Designing a minibinder against acetolactate synthase

The surface this binder covers on acetolactate synthase from Rhodobacterales is made of helix, strand and loop. It presents several aromatic rings, a scattering of acidic side chains, and a loop containing proline, valine and alanine.

The target sequence, which may be one domain of the enzyme: MTIRLSALALLLPGLGVSASAGLSPALAEDLAVPSGQPVRFLERLTDRPATGPTARFRFVAPDLAAMLDRLGYAQVEADLSYLCESYALPRLGEPRPSLVVISLSAEPTEFADPAPEVAQVFEAYRPVETGCEWEAF

The starting minibinder, 88 residues long: MKKLALEFLEYMKKKIEEIEKKGYKLMAKTLMNIYNYNADRINKILSKDELDEEAIKEIKKLMGKIYFAYYSNFKLPPNKKFIDFLKQ

Computed backbone of the complex, before any changes:
Amino acid sequence: MTIRLSALALLLPGLGVSASAGLSPALAEDLAVPSGQPVRFLERLTDRPATGPTARFRFVAPDLAAMLDRLGYAQVEADLSYLCESYALPRLGEPRPSLVVISLSAEPTEFADPAPEVAQVFEAYRPVETGCEWEAF
Amino acid sequence: MKKLALEFLEYMKKKIEEIEKKGYKLMAKTLMNIYNYNADRINKILSKDELDEEAIKEIKKLMGKIYFAYYSNFKLPPNKKFIDFLKQ
């Protein structure tokens, strides 16, 4: 239990709020995407579904429903592809995942929560040397 | 090929309409937006006199986008005919 977590320490859930509170602003800056809608990073997850190791980058886009109504999916799809190439690819470590899934949701949601009252869109990409190629199958 | 793609489009549209009937109107609207975008592109390719190998690969990719959008929300049970076609 404890706490002696010097810099080398593993921080446990019980005090997970600790030191980070003072520096969090730098972690949630708005991201520039082609549509101009506001987007901010929510969380990154990894899992291993049957299709192989998958990195999931989840973002909040409060205007998503309005963007879909006004501009249609083509513009939103361009935002998802851009986030894969500009945000996710530089942050992939070793070993490289088989797939990258990018998601936008109008509100923060828990991972795997159906949240049918929240607008959400997802796209799956295979990371390649030159970018992200759409491939879910 | 053309017949299979048209059957797929009808199948997926029906599945999205079932979501709306269950009361998930925002989700169904979002899925229909994605469906229409990709289905219009599929139909444009299918309107050509001949479909070469690159056109067929593009149709499979666009069908996959529709299927993935639905699956991401509902874990759609596999339809073996369509999954086998999408994979090759």

The binder's second helix lies against the target's helical residues and its loop around Pro116, while the third helix covers the target's strand residues around Phe122 and Trp134. All structures and outcomes here are computed predictions, plausible but unconfirmed by measurement. Each design makes one or more replacements in the parent, meaning the best design so far, and is compared with it.

What happens with F68I, in the binder's third helix?

Prediction: Binding is expected to be much weaker. In the parent, Phe68 nestles among the target's Phe122, Glu123, Ala124, Trp134, Ala136 and Phe137. With isoleucine, the binder cannot be placed reliably. A smaller, branched side chain probably cannot cover this aromatic patch as a flat ring does.

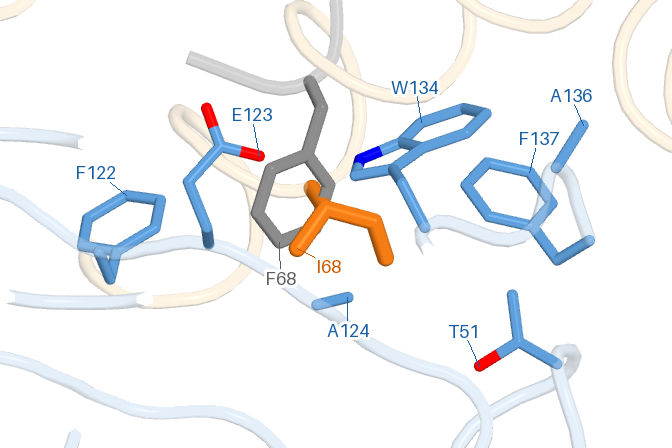
F68I near the target's Phe122, Trp134 and Phe137, with the old side chain in gray, the new one in orange and target residues in blue. Dashes in these pictures mark polar contacts in a single prediction; the discussion ignores those that don't recur across predictions.

How does L26F, in the second helix, affect the binder?

Prediction: Modelled binding becomes far weaker. The binder's Leu26 rests on Val118 and Ala119 in the target's loop, and the phenylalanine version has no dependable bound arrangement. Both side chains are hydrophobic, so the ring's bulk or shape is the likely problem.

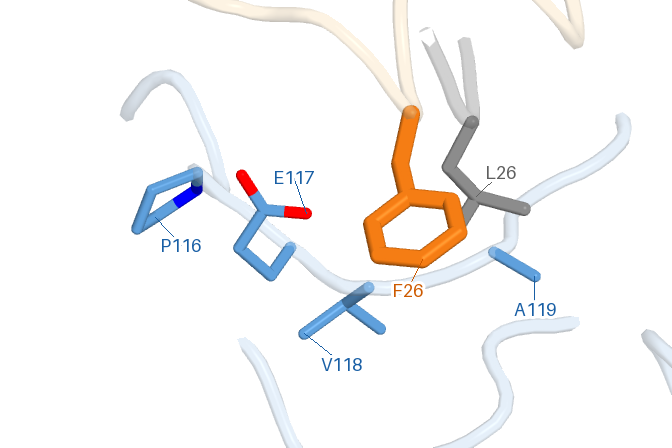
L26F beside the target's Pro116, Glu117, Val118 and Ala119.

What comes of combining I34T, S72D and I83V?

Prediction: Together they make predicted binding much weaker. In the parent, Ile34 meets the target's Tyr73, Ser72 meets its Phe122, and Ile83, in the fourth helix, grazes its Phe137. Where the new design sits is uncertain. Putting polar threonine and charged aspartate against aromatic rings may be costly, but no single replacement can be blamed.

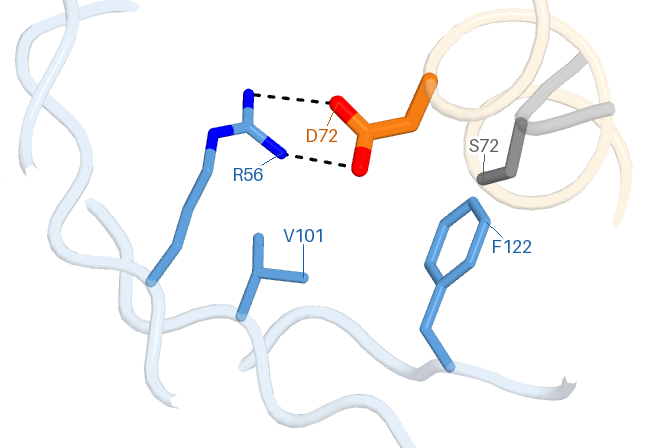
S72D with the target's Arg56, Val101 and Phe122.

What does I34W do in the second helix?

Prediction: Computed binding is far weaker. The parent's isoleucine lies against the target's Tyr73, whereas tryptophan yields no trustworthy complex. Its double ring may be too much for the available space.

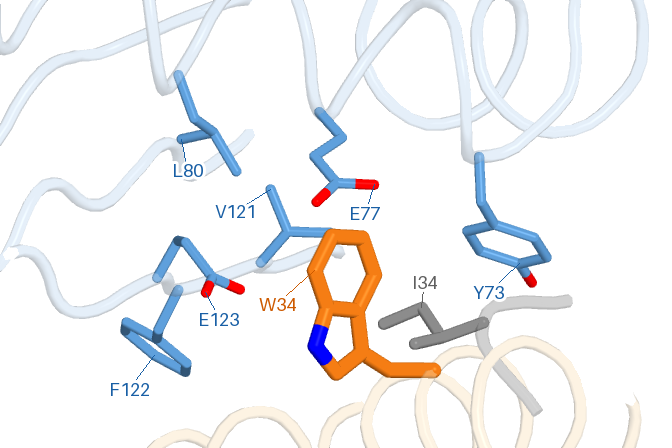
I34W near the target's Tyr73, Val121 and Glu123.

And K65I, in the third helix?

Prediction: This design is predicted to bind much more weakly, with no settled position on the target. The binder's Lys65 does two jobs, forming a salt bridge with the target's Glu77 and leaning on its Trp134. Isoleucine is shorter and uncharged, so losing the charge pair is a plausible cause.

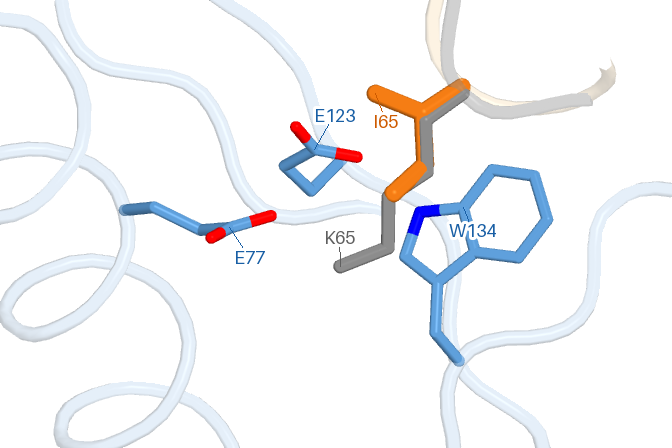
K65I laid onto the parent's pose, with the target's Glu77, Glu123 and Trp134.

How do A5V, D40K and K61L fare together?

Prediction: Much weaker binding is expected, and the model cannot dock the binder with confidence. Of the three original residues, only Lys61 in the third helix steadily touches the target, at Trp134. Leucine could disturb that contact, though the replacements in the first and second helices could also matter through the binder's fold or charge.

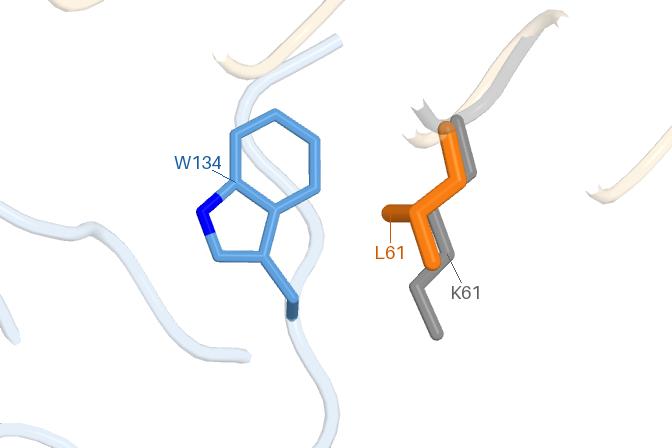
K61L laid onto the parent's pose, beside the target's Trp134.

What if isoleucine gives way to its isomer, in I34L?

Prediction: Modelled binding is weaker. Leucine still meets the target's Tyr73, while the binder's Met27 shifts from the target's Pro116 to its Gln120. The two side chains differ only in where they branch, suggesting that exact shape matters here.

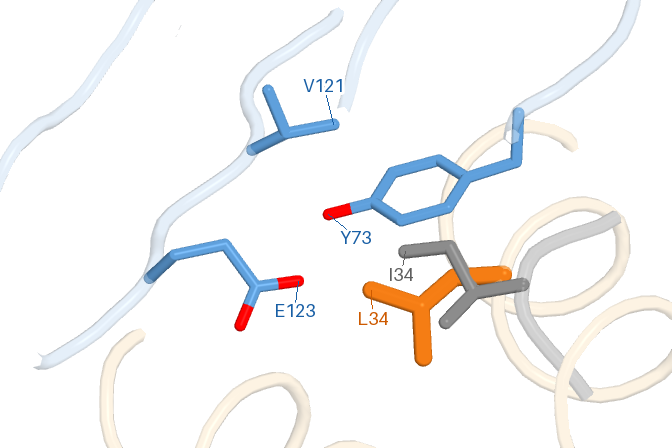
I34L with the target's Tyr73, Val121 and Glu123.

What about a flexible, unbranched chain there, with I34M?

Prediction: The result is far weaker predicted binding. Methionine keeps the contact with the target's Tyr73 and reaches its Val121, and the binder's Lys65 gains a salt bridge to the target's Glu123. However, the binder's Met27 and Phe68 lose the target's Pro116 and Phe137, respectively. The local gain may come at the expense of the wider fit.

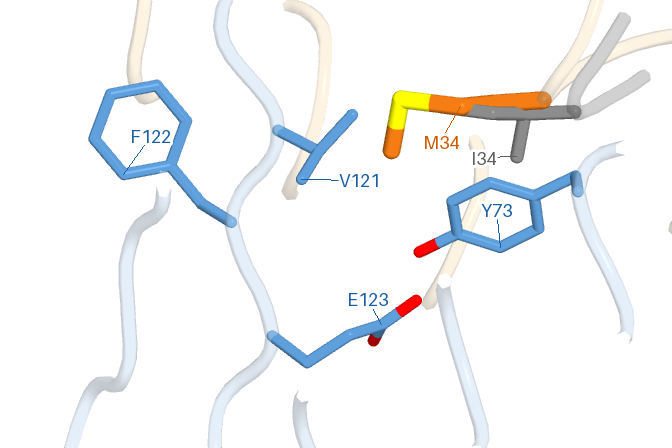
I34M among the target's Tyr73, Val121, Phe122 and Glu123.

What follows from S72M, in the third helix?

Prediction: Binding is expected to be stronger, and this design replaces the starting sequence as the parent. Serine and methionine both touch the target's Phe122. The partner is the same, but a longer, nonpolar side chain with a polarizable sulfur probably suits the ring better than a small hydroxyl does.

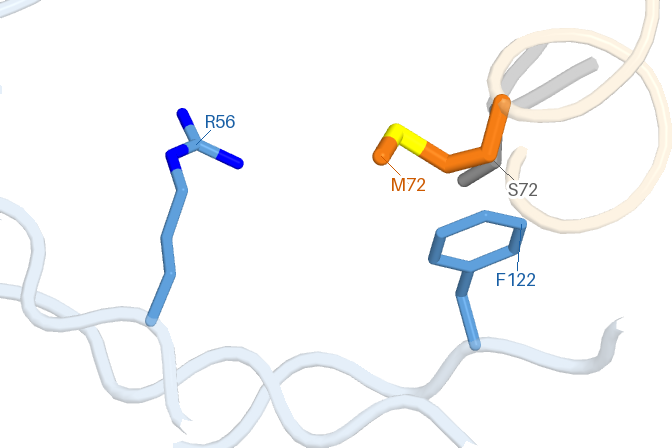
S72M beside the target's Arg56 and Phe122.

How does this parent respond to I34M, Y37F and K61I?

Prediction: Its computed binding becomes much weaker. Met34 again touches the target's Tyr73 and Val121, and Phe37 keeps tyrosine's contacts with the target's Tyr73 and Ala74. Ile61 only brushes the target's Trp134 and Ala136, where lysine lies firmly against that tryptophan. I34M is a reasonable suspect given its effect alone, but the other two may contribute.

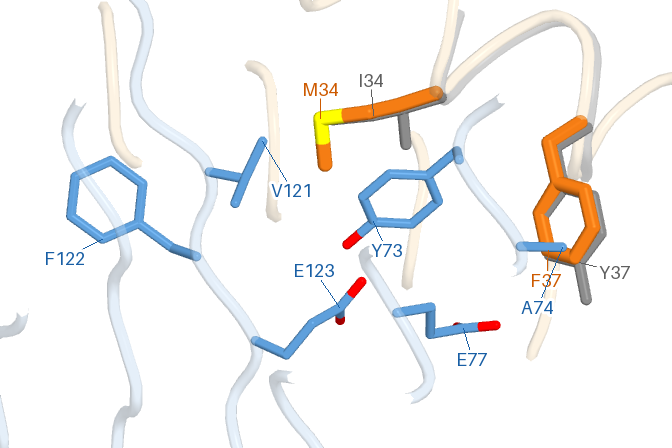
Y37F and I34M with the target's Tyr73, Ala74 and Val121.

What is the effect of N33I, in the second helix?

Prediction: Modelled binding grows stronger, so N33I is carried forward with S72M. In the starting design, the binder's Asn33 hydrogen bonds to the target's backbone, but in the parent it only skims the target's Leu68, Gly72 and Tyr73. Isoleucine settles against that leucine, apparently trading an underused polar group for a useful hydrophobic contact.

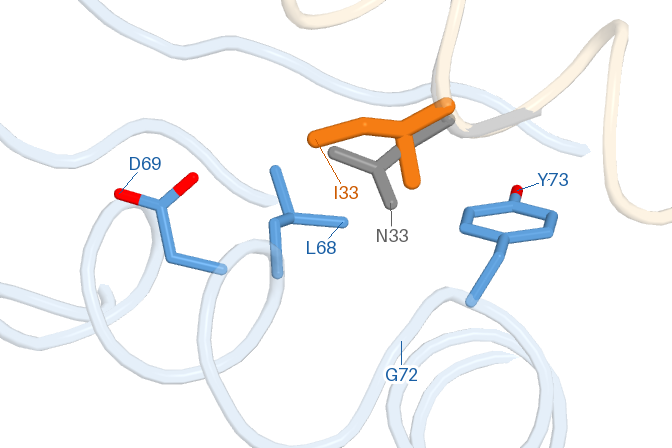
N33I near the target's Leu68, Asp69, Gly72 and Tyr73.

What do L26I, Y37H and Y67W do as a set?

Prediction: Expected binding is about the same, and the parent stays. Like leucine, Ile26 covers the target's Glu117, Val118 and Ala119. His37 keeps the target's Tyr73 and Ala74 and adds a hydrogen bond to its Glu77, while Trp67 retains contact with its Phe137.

Elsewhere, the binder's Met27 gains a backbone hydrogen bond with the target's Pro116, and its Ile33 and Ile34 reach the target's Gly72 and Val121, respectively. The binder's Phe68 loses the target's Phe137, however, so gains and losses may cancel.

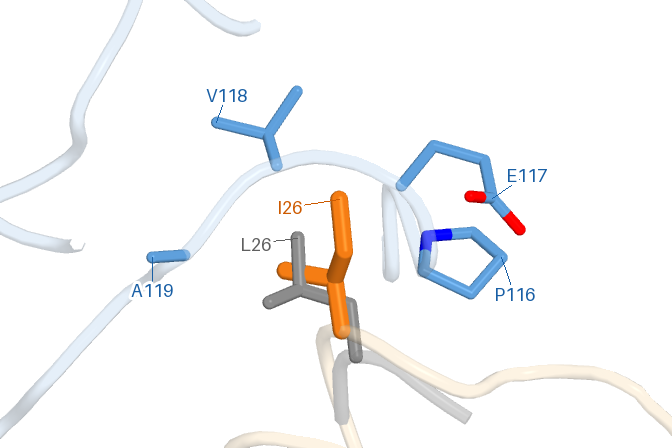
L26I with the target's Pro116, Glu117, Val118 and Ala119.

What happens when G64Y, Y67F and F68Y reshape the third helix?

Prediction: Far weaker binding is predicted. Tyr64 presses against the target's Trp134 and Phe137, which glycine hardly reaches. But Phe67 has no steady contact, and Tyr68 keeps only the target's Phe122, Glu123 and Ala124. The binder also loses the parent's salt bridge from Arg41 to the target's Glu77, and Ile83's contact with the target's Phe137. The new ring at position 64 may displace its neighbours, though the three effects cannot be separated.

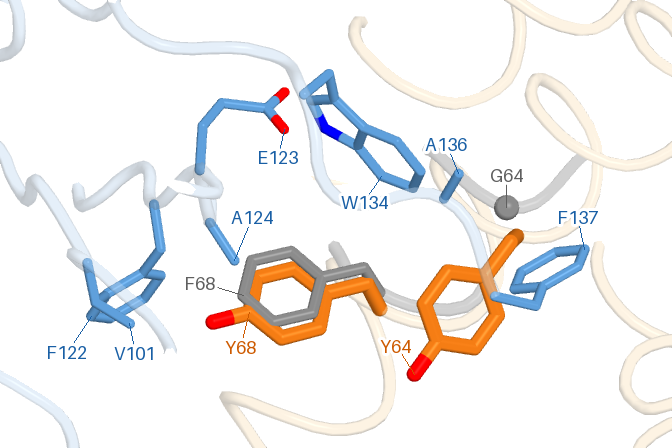
F68Y and G64Y among the target's Phe122, Trp134 and Phe137.

How does L26I fare alongside D40N and N73S?

Prediction: Computed binding is stronger, and all three enter the parent. Ile26 keeps leucine's loop contacts, and position 40 still has no steady partner. The binder's Ser73 lightly touches the target's Pro114 and Phe122, where asparagine grazes Gln120 and Phe122.

The binder's Met27 now rests on the target's Pro114 and forms a backbone-to-backbone hydrogen bond with its Pro116. A closer fit to this loop may explain the gain, but L26I and that bond also appear in the earlier design with unchanged predicted binding, so the credit belongs to the group.

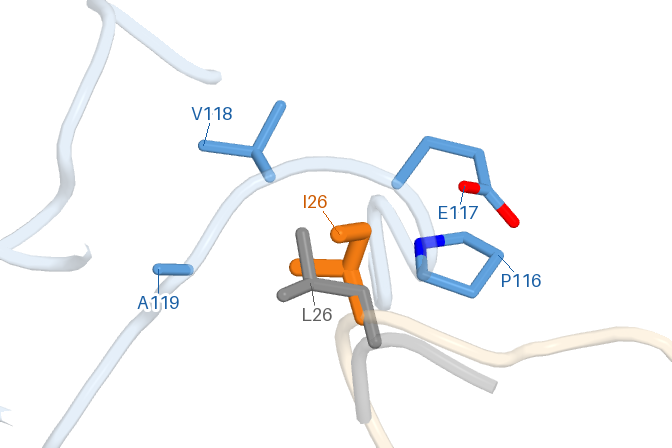
L26I against the target's residues Pro116 through Ala119.

What does K65T do in the third helix?

Prediction: It makes modelled binding much weaker and leaves the binder's placement unresolved. Threonine is polar, but has neither the charge that pairs lysine with the target's Glu77 nor the long chain that meets its Trp134. Together with K65I, this suggests that a short, neutral side chain is a poor substitute.

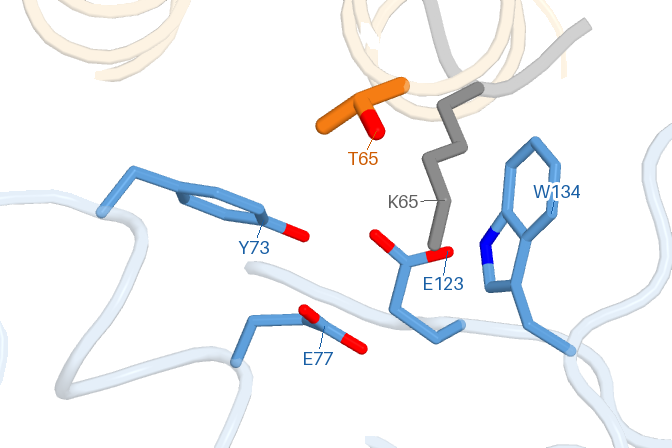
K65T with the target's Glu77, Glu123 and Trp134.

What does Y37H do by itself?

Prediction: Expected binding is essentially unchanged, so tyrosine stays. Histidine preserves the contacts with the target's Tyr73 and Ala74 and adds a hydrogen bond to its Glu77. The extra bond brings no evident benefit, and the contacts alone do not say why.

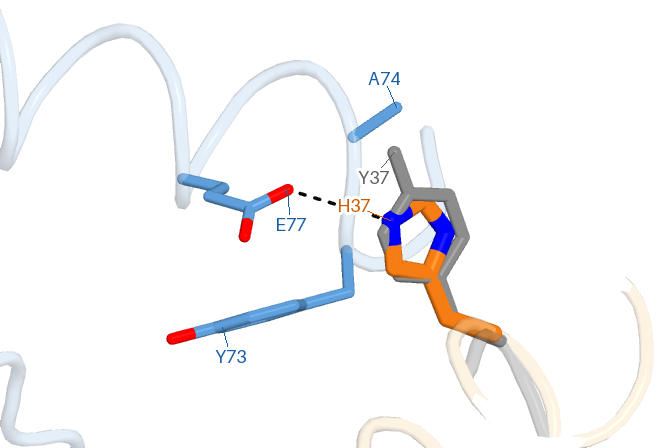
Y37H beside the target's Tyr73, Ala74 and Glu77.

The best design overall carries L26I, N33I, D40N, S72M and N73S. Its predicted binding is much stronger than the starting design's, and its interface is modelled with confidence.

Its sequence: MKKLALEFLEYMKKKIEEIEKKGYKIMAKTLMIIYNYNANRINKILSKDELDEEAIKEIKKLMGKIYFAYYMSFKLPPNKKFIDFLKQ

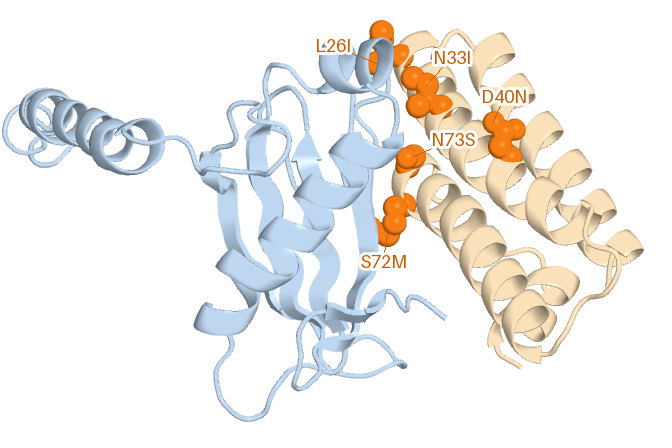
The whole final complex, with the target in pale blue, the binder in pale orange and side chains that differ from the start as orange spheres.

For this target, the predictions favor closely fitted hydrophobic side chains backed by positive charges. The binder's Phe68 sits among the target's Phe122, Trp134 and Phe137, a patch also covered by the binder's Lys61, Tyr67 and Leu86. The binder's Lys65 and Arg41 pair with the target's Glu77, and its Lys29 with the target's Asp69, although only Lys65 of these three is tested by replacement.

The predictions also favor nonpolar residues at binder positions 72 and 33: methionine against the target's Phe122 and isoleucine against its Leu68. Position 34 prefers isoleucine against the target's Tyr73, and position 37 accepts tyrosine or histidine. Leucine or isoleucine at 26, with Met27 beside it, covers the target's loop. The replacements to avoid, on these predictions, are isoleucine for the ring at 68, phenylalanine at 26, short neutral residues at 65, and leucine, methionine or tryptophan at 34, even when a new contact appears.